Replacing residues in a nanobody against ribosomal protein bL21

The starting design is a 125-residue nanobody with no settled way of sitting on its target, the large ribosomal subunit protein bL21 from Ureaplasma parvum serovar 3. All structures and binding changes here are computed predictions, unconfirmed by measurement.

Target sequence: MFAIFQTGGKQYKVQQGEKIYVEKLDLEVGSKISFDQVIMVEGSVGTPFVKNAVVNATVIKQGKQKKINIIKFKSKKHHLKRQGHRQPYTQLVIDSISVK

Starting design: QVQLVESGGGLVQAGGSLRLSCAASGFGSSLYGLAWFRRAPGKEREFVAAIFIKQGVKYYADSVKGRFTISRDHAKNTVSLQMNSLRPEDTAVYYCAAKSRMGLRRRKSDTPDYWGQGTRVTVSA

Predicted starting complex, target first:
């Protein structure tokens, strides 16, 4: 069973046990959280959100995105400047998808 | 000019329901999170529930999971706490609290930056 939920202006397609990266949440590793802005769950589509649907997750890591070396794939020099900015992130594991 | 005003407290019997509201004003786009804390007689303030404003993420204390629901009304800039299946141990003064995005830049800020005055909830047996 999979769901699509929205957080921080981005959408995520997930299944139980999947690990995903989201915009930083100021929470300790091990914190259990819920997403209720669920756009779709298998067989149901929200308008805009599926009522009574929740994606439960646990915080497993806090970090910053690694610098990506785009120069290896492109000859344009401007990409190096843009790739020097690292964004904070939170890694989550999806514990469950619940529909009441 | 930042204000947090709680409402909706009162007396309710065990097993009953109550809805608290918190009106937040003066934050503009700097509001990072809103939370409910509570202080029971003779105890320290404890965390109840929080919502991260931009992300829409909800976080609950274990003692209230499944019974309490935090929600936000974007149009009215209010945060509500729906409390169901209330127990006598839920008796407390409930405080609305806020954390600003500026607080994320301070080294010591893992606590709320702003507090409301509190609203009293009494759950009788």

Numbering runs sequentially along each chain and follows no antibody scheme. Each variant is made from and compared with the parent, meaning the best design so far, and its replacements carry forward only if it becomes the new parent.

The first variant changes F to H at position 52, in CDR2, the second of the nanobody's three binding loops. The short version: binding is predicted to be worse. Histidine is smaller and more polar than phenylalanine, but neither design sits reliably on the target, so contacts cannot explain the loss.

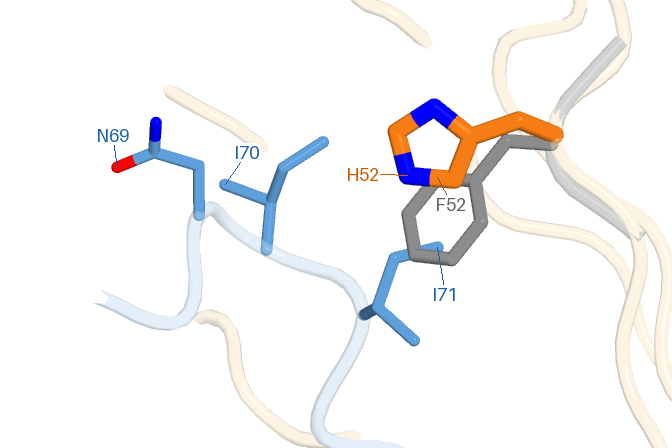
F to H at position 52, with the parent laid onto the variant's pose, the old side chain gray, the new one orange, and target N69, I70 and I71 blue. Only one of the repeated predictions is pictured each time, with dashes for its possible hydrogen bonds; the discussion ignores those that don't recur across predictions.

The next variant changes F to Y at position 52, Q to D at 55 and V to I at 57. Put simply, it is predicted to stick less tightly. CDR2 gains a hydroxyl, a negative charge and some bulk, but its placement stays too uncertain to show which matters.

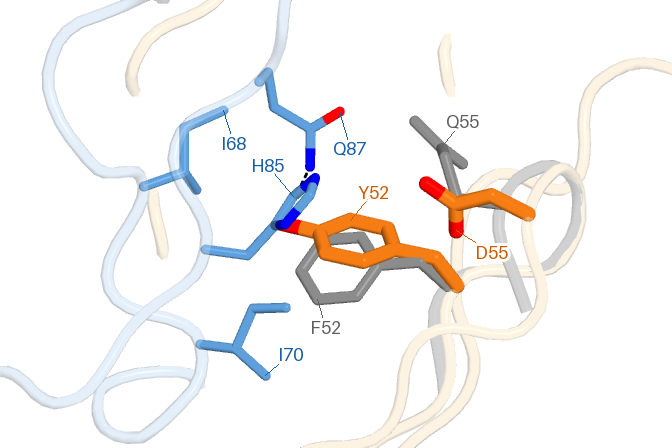
F to Y at 52 and Q to D at 55, with the parent laid onto the variant's pose, near target I68, I70, H85 and Q87.

With Y to T at position 59, the binder's predicted hold is stronger, and this variant becomes the parent. A definite pose emerges, in which T59 hydrogen-bonds to the backbone of target K32. Nearby, binder K58 pairs backbone to backbone with S34, in a target strand. Threonine favors extended backbones and may help CDR2 line up there in this particular sequence.

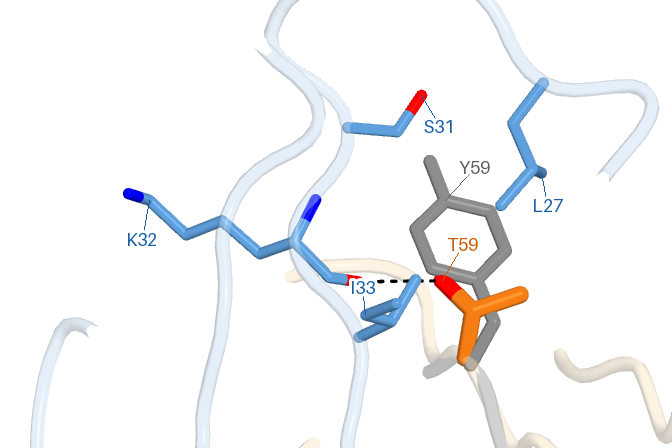
Y to T at 59, beside target L27, S31, K32 and I33.

Were the binder to take on Y to D at position 32, T to Y at 59 and K to R at 99, the expected result would be a large loss of binding. In the parent, Y32 of CDR1 rests against target D26 and hydrogen-bonds to the backbone of target K24 and D26, while K99 of CDR3 forms a salt bridge with that same aspartate. The variant has no dependable pose. Repulsion between aspartates could contribute, as could undoing the previous replacement.

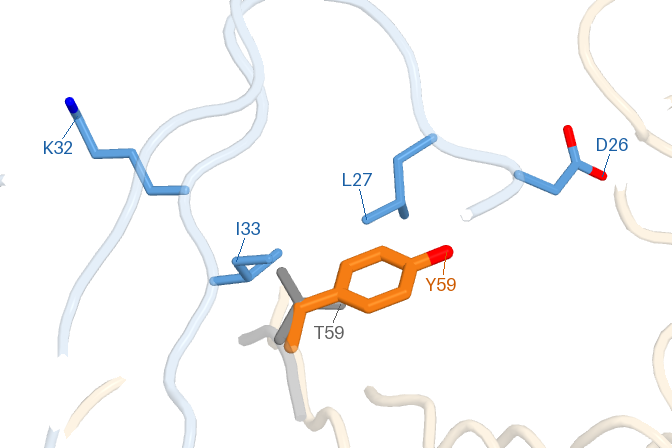
T to Y at 59, with target D26, L27, K32 and I33.

In this model, F to L at position 52, R to P at 107 and S to D at 109 appear to leave the binder far worse at binding. The parent's F52 lies against target L25, D26 and L27, its S109 grazes target D26, and its R107 has no lasting partner. The pose becomes uncertain, perhaps because a ring is lost, proline constrains CDR3, or a new acid approaches an acidic surface.

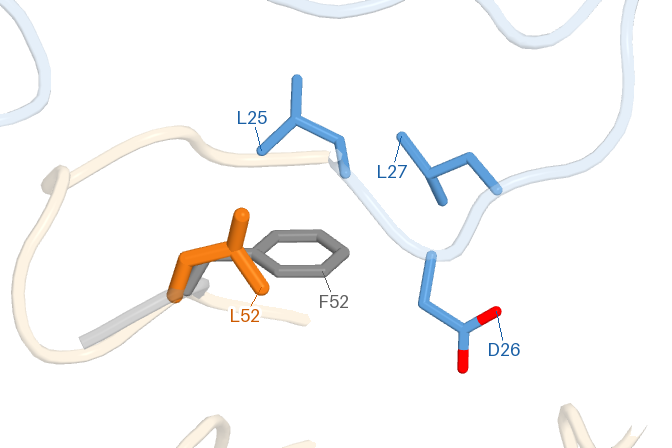
F to L at 52, with the variant laid onto the parent's pose, beside target L25, D26 and L27.

Another variant combines Y to W at position 32, Q to L at 55 and R to E at 107. By the model's reckoning, it binds much more weakly than the parent. Binder Q55 had touched target L25 and hydrogen-bonded to the backbone of target K24, a bond no leucine side chain can make. Tryptophan also lacks the hydroxyl of binder Y32. Either change might help explain why no clear pose remains.

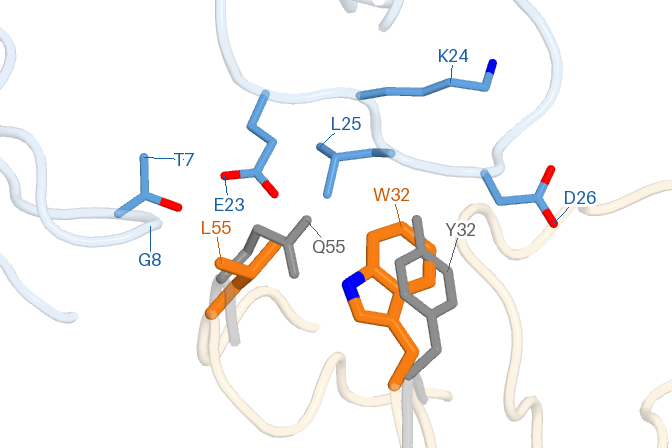
Q to L at 55 and Y to W at 32, laid onto the parent's pose, near target T7, K24, L25 and D26.

The short version for P to Y at position 112: likely worse binding, as computed. Binder P112 makes no lasting target contact, yet the variant loses its defined placement. The contacts do not explain this, though proline's rigidity may help shape CDR3.

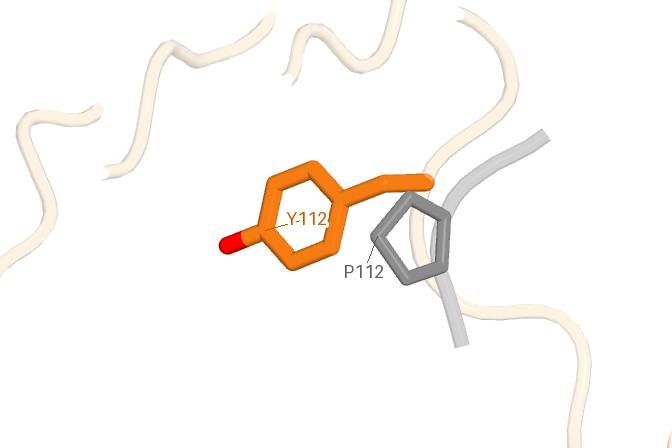
P to Y at 112, with no target residue close enough to draw.

Together, F to N at position 52, Q to Y at 55 and K to Q at 58 are predicted to make the binder stick far less tightly. Asparagine is a poor substitute for a ring lying on target L25 and L27, and neutral glutamine cannot keep binder K58's salt bridge to target D36. Tyrosine adds bulk near target K24. With the pose unresolved, all remain possible causes.

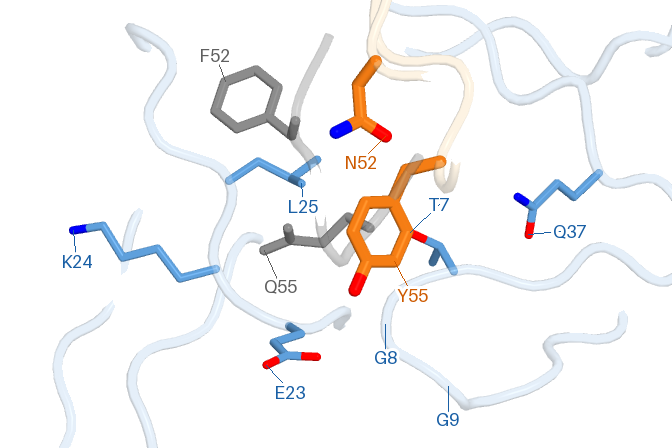
Q to Y at 55 and F to N at 52, near target T7, E23, K24 and L25.

With K to L at position 58, K to R at 99 and R to L at 106, the modelled hold is stronger, giving a new parent. Binder L58 keeps the backbone bond to target S34 and trades the salt bridge for packing against target S34 and D36. Position 99 loses its bridge to target D26, and 106 still has no regular partner.

The binder also shifts. Its G56 now pairs backbones with target D36, its L104 meets target L25, and its R105 bridges to target D26, while its Y32 and F52 give up some contact. The gain may come from this reseating, and no single replacement can claim it.

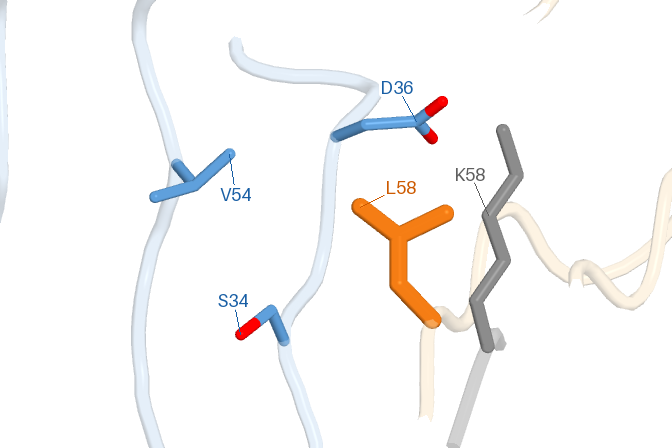
K to L at 58, beside target S34, D36 and V54.

Taking on K to A at position 54, V to M at 57 and L to E at 58 brings a large predicted loss of binding. The parent's K54 has no stable contact, but its V57 nestles against target I33 and F35, where methionine may fit poorly. Glutamate at 58 would put a negative charge beside target D36. The variant cannot be placed reliably, so both explanations are inferences.

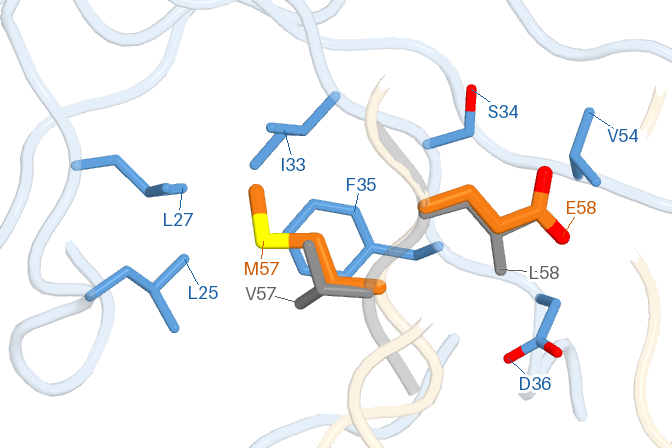
V to M at 57 and L to E at 58, laid onto the parent's pose, along target I33, S34, F35 and D36.

In this model, G to S at position 56, L to K at 58 and L to Y at 104 appear to leave binding about the same, so the parent stays. Binder S56 swaps backbone pairing for another hydrogen bond to target D36 and packing on target Q37, and binder K58 restores its salt bridge. In the shifted pose, however, position 104 leaves target L25 and L27, and binder R105 loses its bridge to target D26. Gains and losses plausibly cancel.

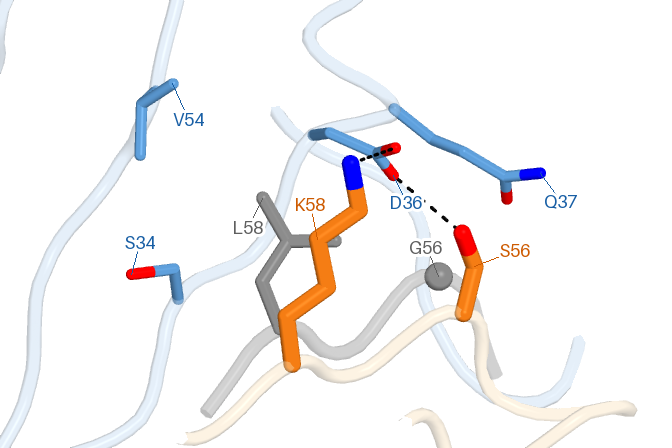
L to K at 58 and G to S at 56, beside target S34, D36 and Q37.

The variant with G to Y at position 56, V to Y at 57 and L to T at 58 is, by the model's reckoning, a far weaker binder. In the parent, this stretch lies closely along target I33 through D36, held by backbone bonds and packing. Adjacent tyrosines may be too bulky for that fit, and no convincing pose survives.

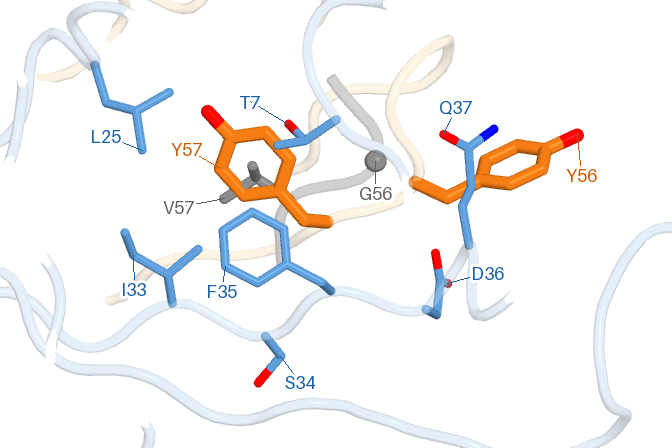
V to Y at 57 and G to Y at 56, near target L25, I33, F35, D36 and Q37.

The short version for K to R at position 54, T to Y at 59 and L to G at 104: much better predicted binding, and a new parent. Binder R54 forms a salt bridge with target E23, where lysine had no steady partner. Binder Y59 exchanges threonine's hydrogen bond for packing on target L27 and I33. Binder G104 gives up leucine's packing but bonds to target D26 through its backbone. Notice that tyrosine is back at 59 although removing it helped earlier. Its value may depend on its neighbors, or the other replacements may outweigh its cost.

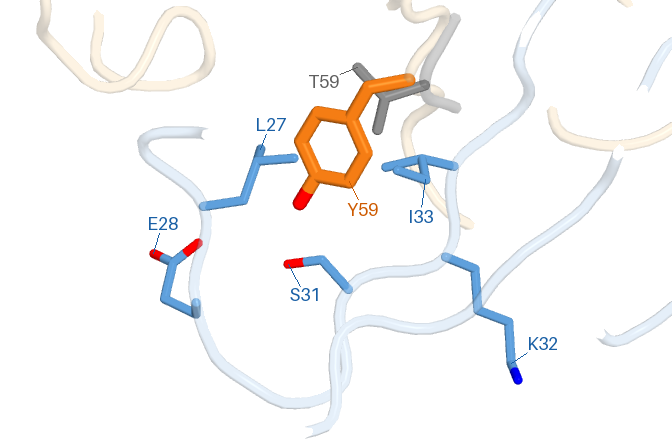
T to Y at 59, among target L27, E28, S31, K32 and I33.

Now F goes to W at position 52, Q to M at 55 and Y to Q at 59. Put simply, the binder is expected to stick much less tightly. Its M55 keeps the backbone bond to target T7 and the contact with target L25, but positions 52 and 59 both lose target L27. Binder R105's salt bridge to target E28 also goes. Uncovering that hydrophobic leucine may be part of the cost.

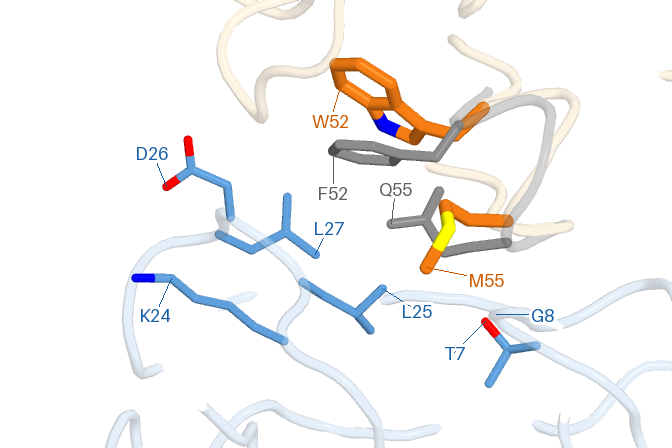
Q to M at 55 and F to W at 52, near target T7, G8, L25 and L27.

With L to K at position 58, Y to Q at 59 and R to N at 105, the computed hold is far weaker. Binder K58 regains its bridge to target D36, and binder Q59 still meets target L27 and I33. But binder N105 only brushes target D26 and E28, positions 105 and 107 lose their bridges to target E28, and position 56 loses its backbone pairing. These losses seem to outweigh the restored bridge.

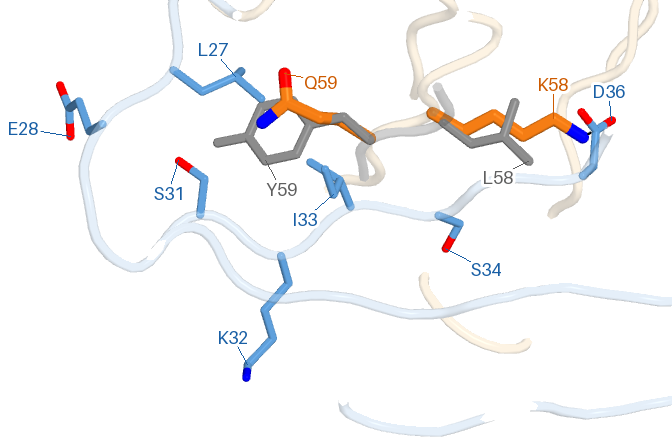
L to K at 58 and Y to Q at 59, beside target L27, I33, S34 and D36.

Taking on Q to H at position 55, R to H at 105 and R to N at 107 improves predicted binding, and this variant becomes the parent. Binder H55 keeps the contacts with target T7 and L25 and adds a hydrogen bond to the backbone of target K24. Binder H105 settles against target D26 and L27, while binder N107 skims that leucine and binder F52 regains target L25. Both arginine bridges to target E28 disappear here too, so they seem dispensable when other contacts compensate.

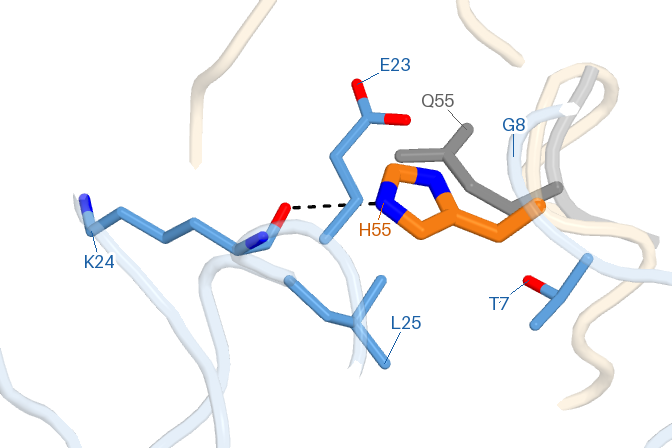
Q to H at 55, with target T7, G8, E23, K24 and L25.

In this model, G to N at position 104 appears to leave the binder much worse at binding. The glycine's backbone hydrogen-bonded to target D26, which asparagine hardly reaches. Binder G103 picks up a similar bond, so contacts alone explain the size of the loss poorly. Glycine may allow a bend that this version of CDR3 needs.

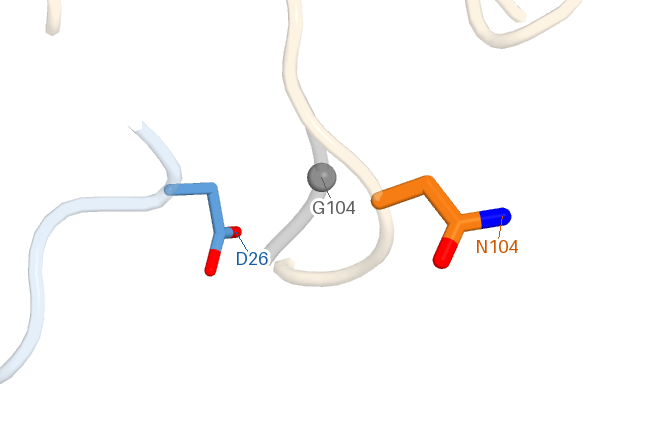
G to N at 104, beside target D26.

The variant with G to R at position 56, Y to Q at 59 and H to L at 105 is, by the model's reckoning, a stronger binder, and it becomes the parent. Binder R56 trades backbone pairing for a salt bridge with target D36 and packing along target D36 and Q37. Binder L105 covers target L27 and E28, and the backbone bond to target D26 passes from binder G104 to G103. Binder Q59 makes only glancing contact where tyrosine packed, suggesting that the gain arises elsewhere.

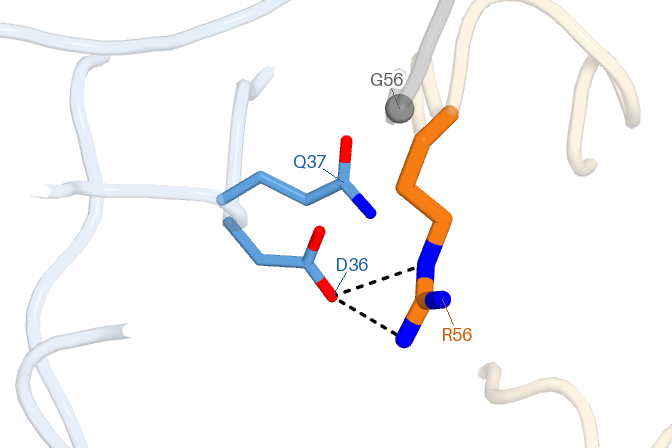
G to R at 56, beside target D36 and Q37.

The short version for Q to W at position 59: binding is predicted to be worse, so the parent stays. Tryptophan presses against target L27, S31 and I33, which glutamine merely grazed. The added contact does not explain the outcome, and it warns against judging a design by how much it touches.

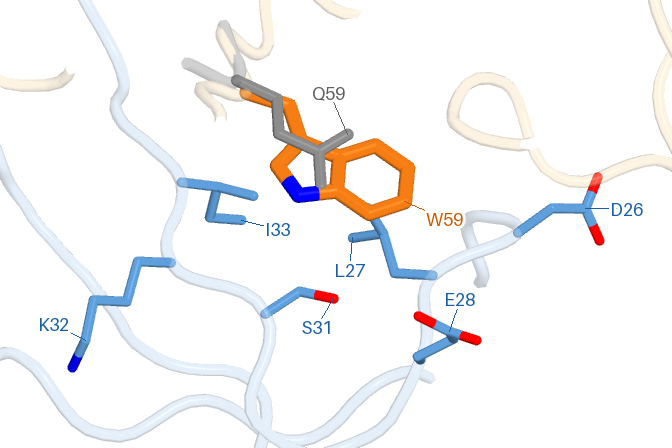
Q to W at 59, among target L27, S31, K32 and I33.

The best design overall is the variant that introduced R56, Q59 and L105. It also inherits R54, H55, L58, R99, G104, L106 and N107 from earlier parents. It has a well-defined modelled interface and is predicted to bind far better than the starting design.

Final design: QVQLVESGGGLVQAGGSLRLSCAASGFGSSLYGLAWFRRAPGKEREFVAAIFIRHRVLQYADSVKGRFTISRDHAKNTVSLQMNSLRPEDTAVYYCAARSRMGGLLNKSDTPDYWGQGTRVTVSA

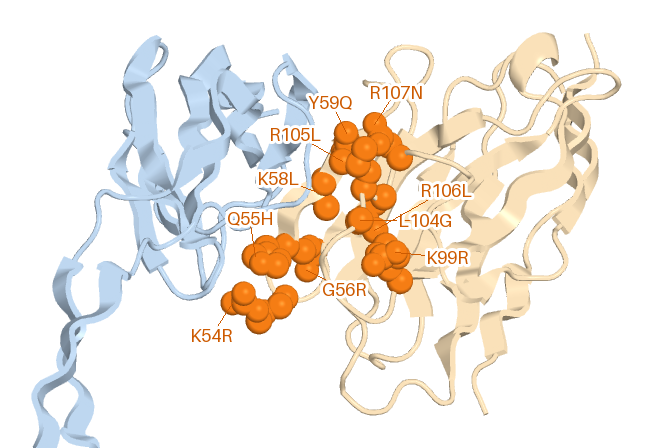
The whole final complex, with the target pale blue, the binder pale orange, and side chains that differ from the start as orange spheres.

For this target, the predictions favor a CDR2 that lies along target I33 through D36. Binder L58 pairs backbones with target S34, compact V57 fits against target L25, I33 and F35, and aromatic F52 covers target L25 and L27. Around this hydrophobic center they favor long, positive side chains, with R54 facing target E23 and R56 facing target D36, while H55 lies on target L25 and bonds through its backbone to target T7. From the other loops, Y32 and the backbone of G103 hydrogen-bond to target D26, hydrophobic L105 rests on target L27, and K108 bridges to target E28. Most of these preferences are inferred from grouped replacements or from contacts alone.

The clearest things to avoid come from single replacements, each in its own parent: histidine at 52, tryptophan at 59, asparagine in place of glycine at 104, and tyrosine in place of proline at 112. Position 59 otherwise seems to depend on context. More tentatively, the predictions favor keeping F52, V57 and Y32, and keeping acidic side chains away from target D26 and D36.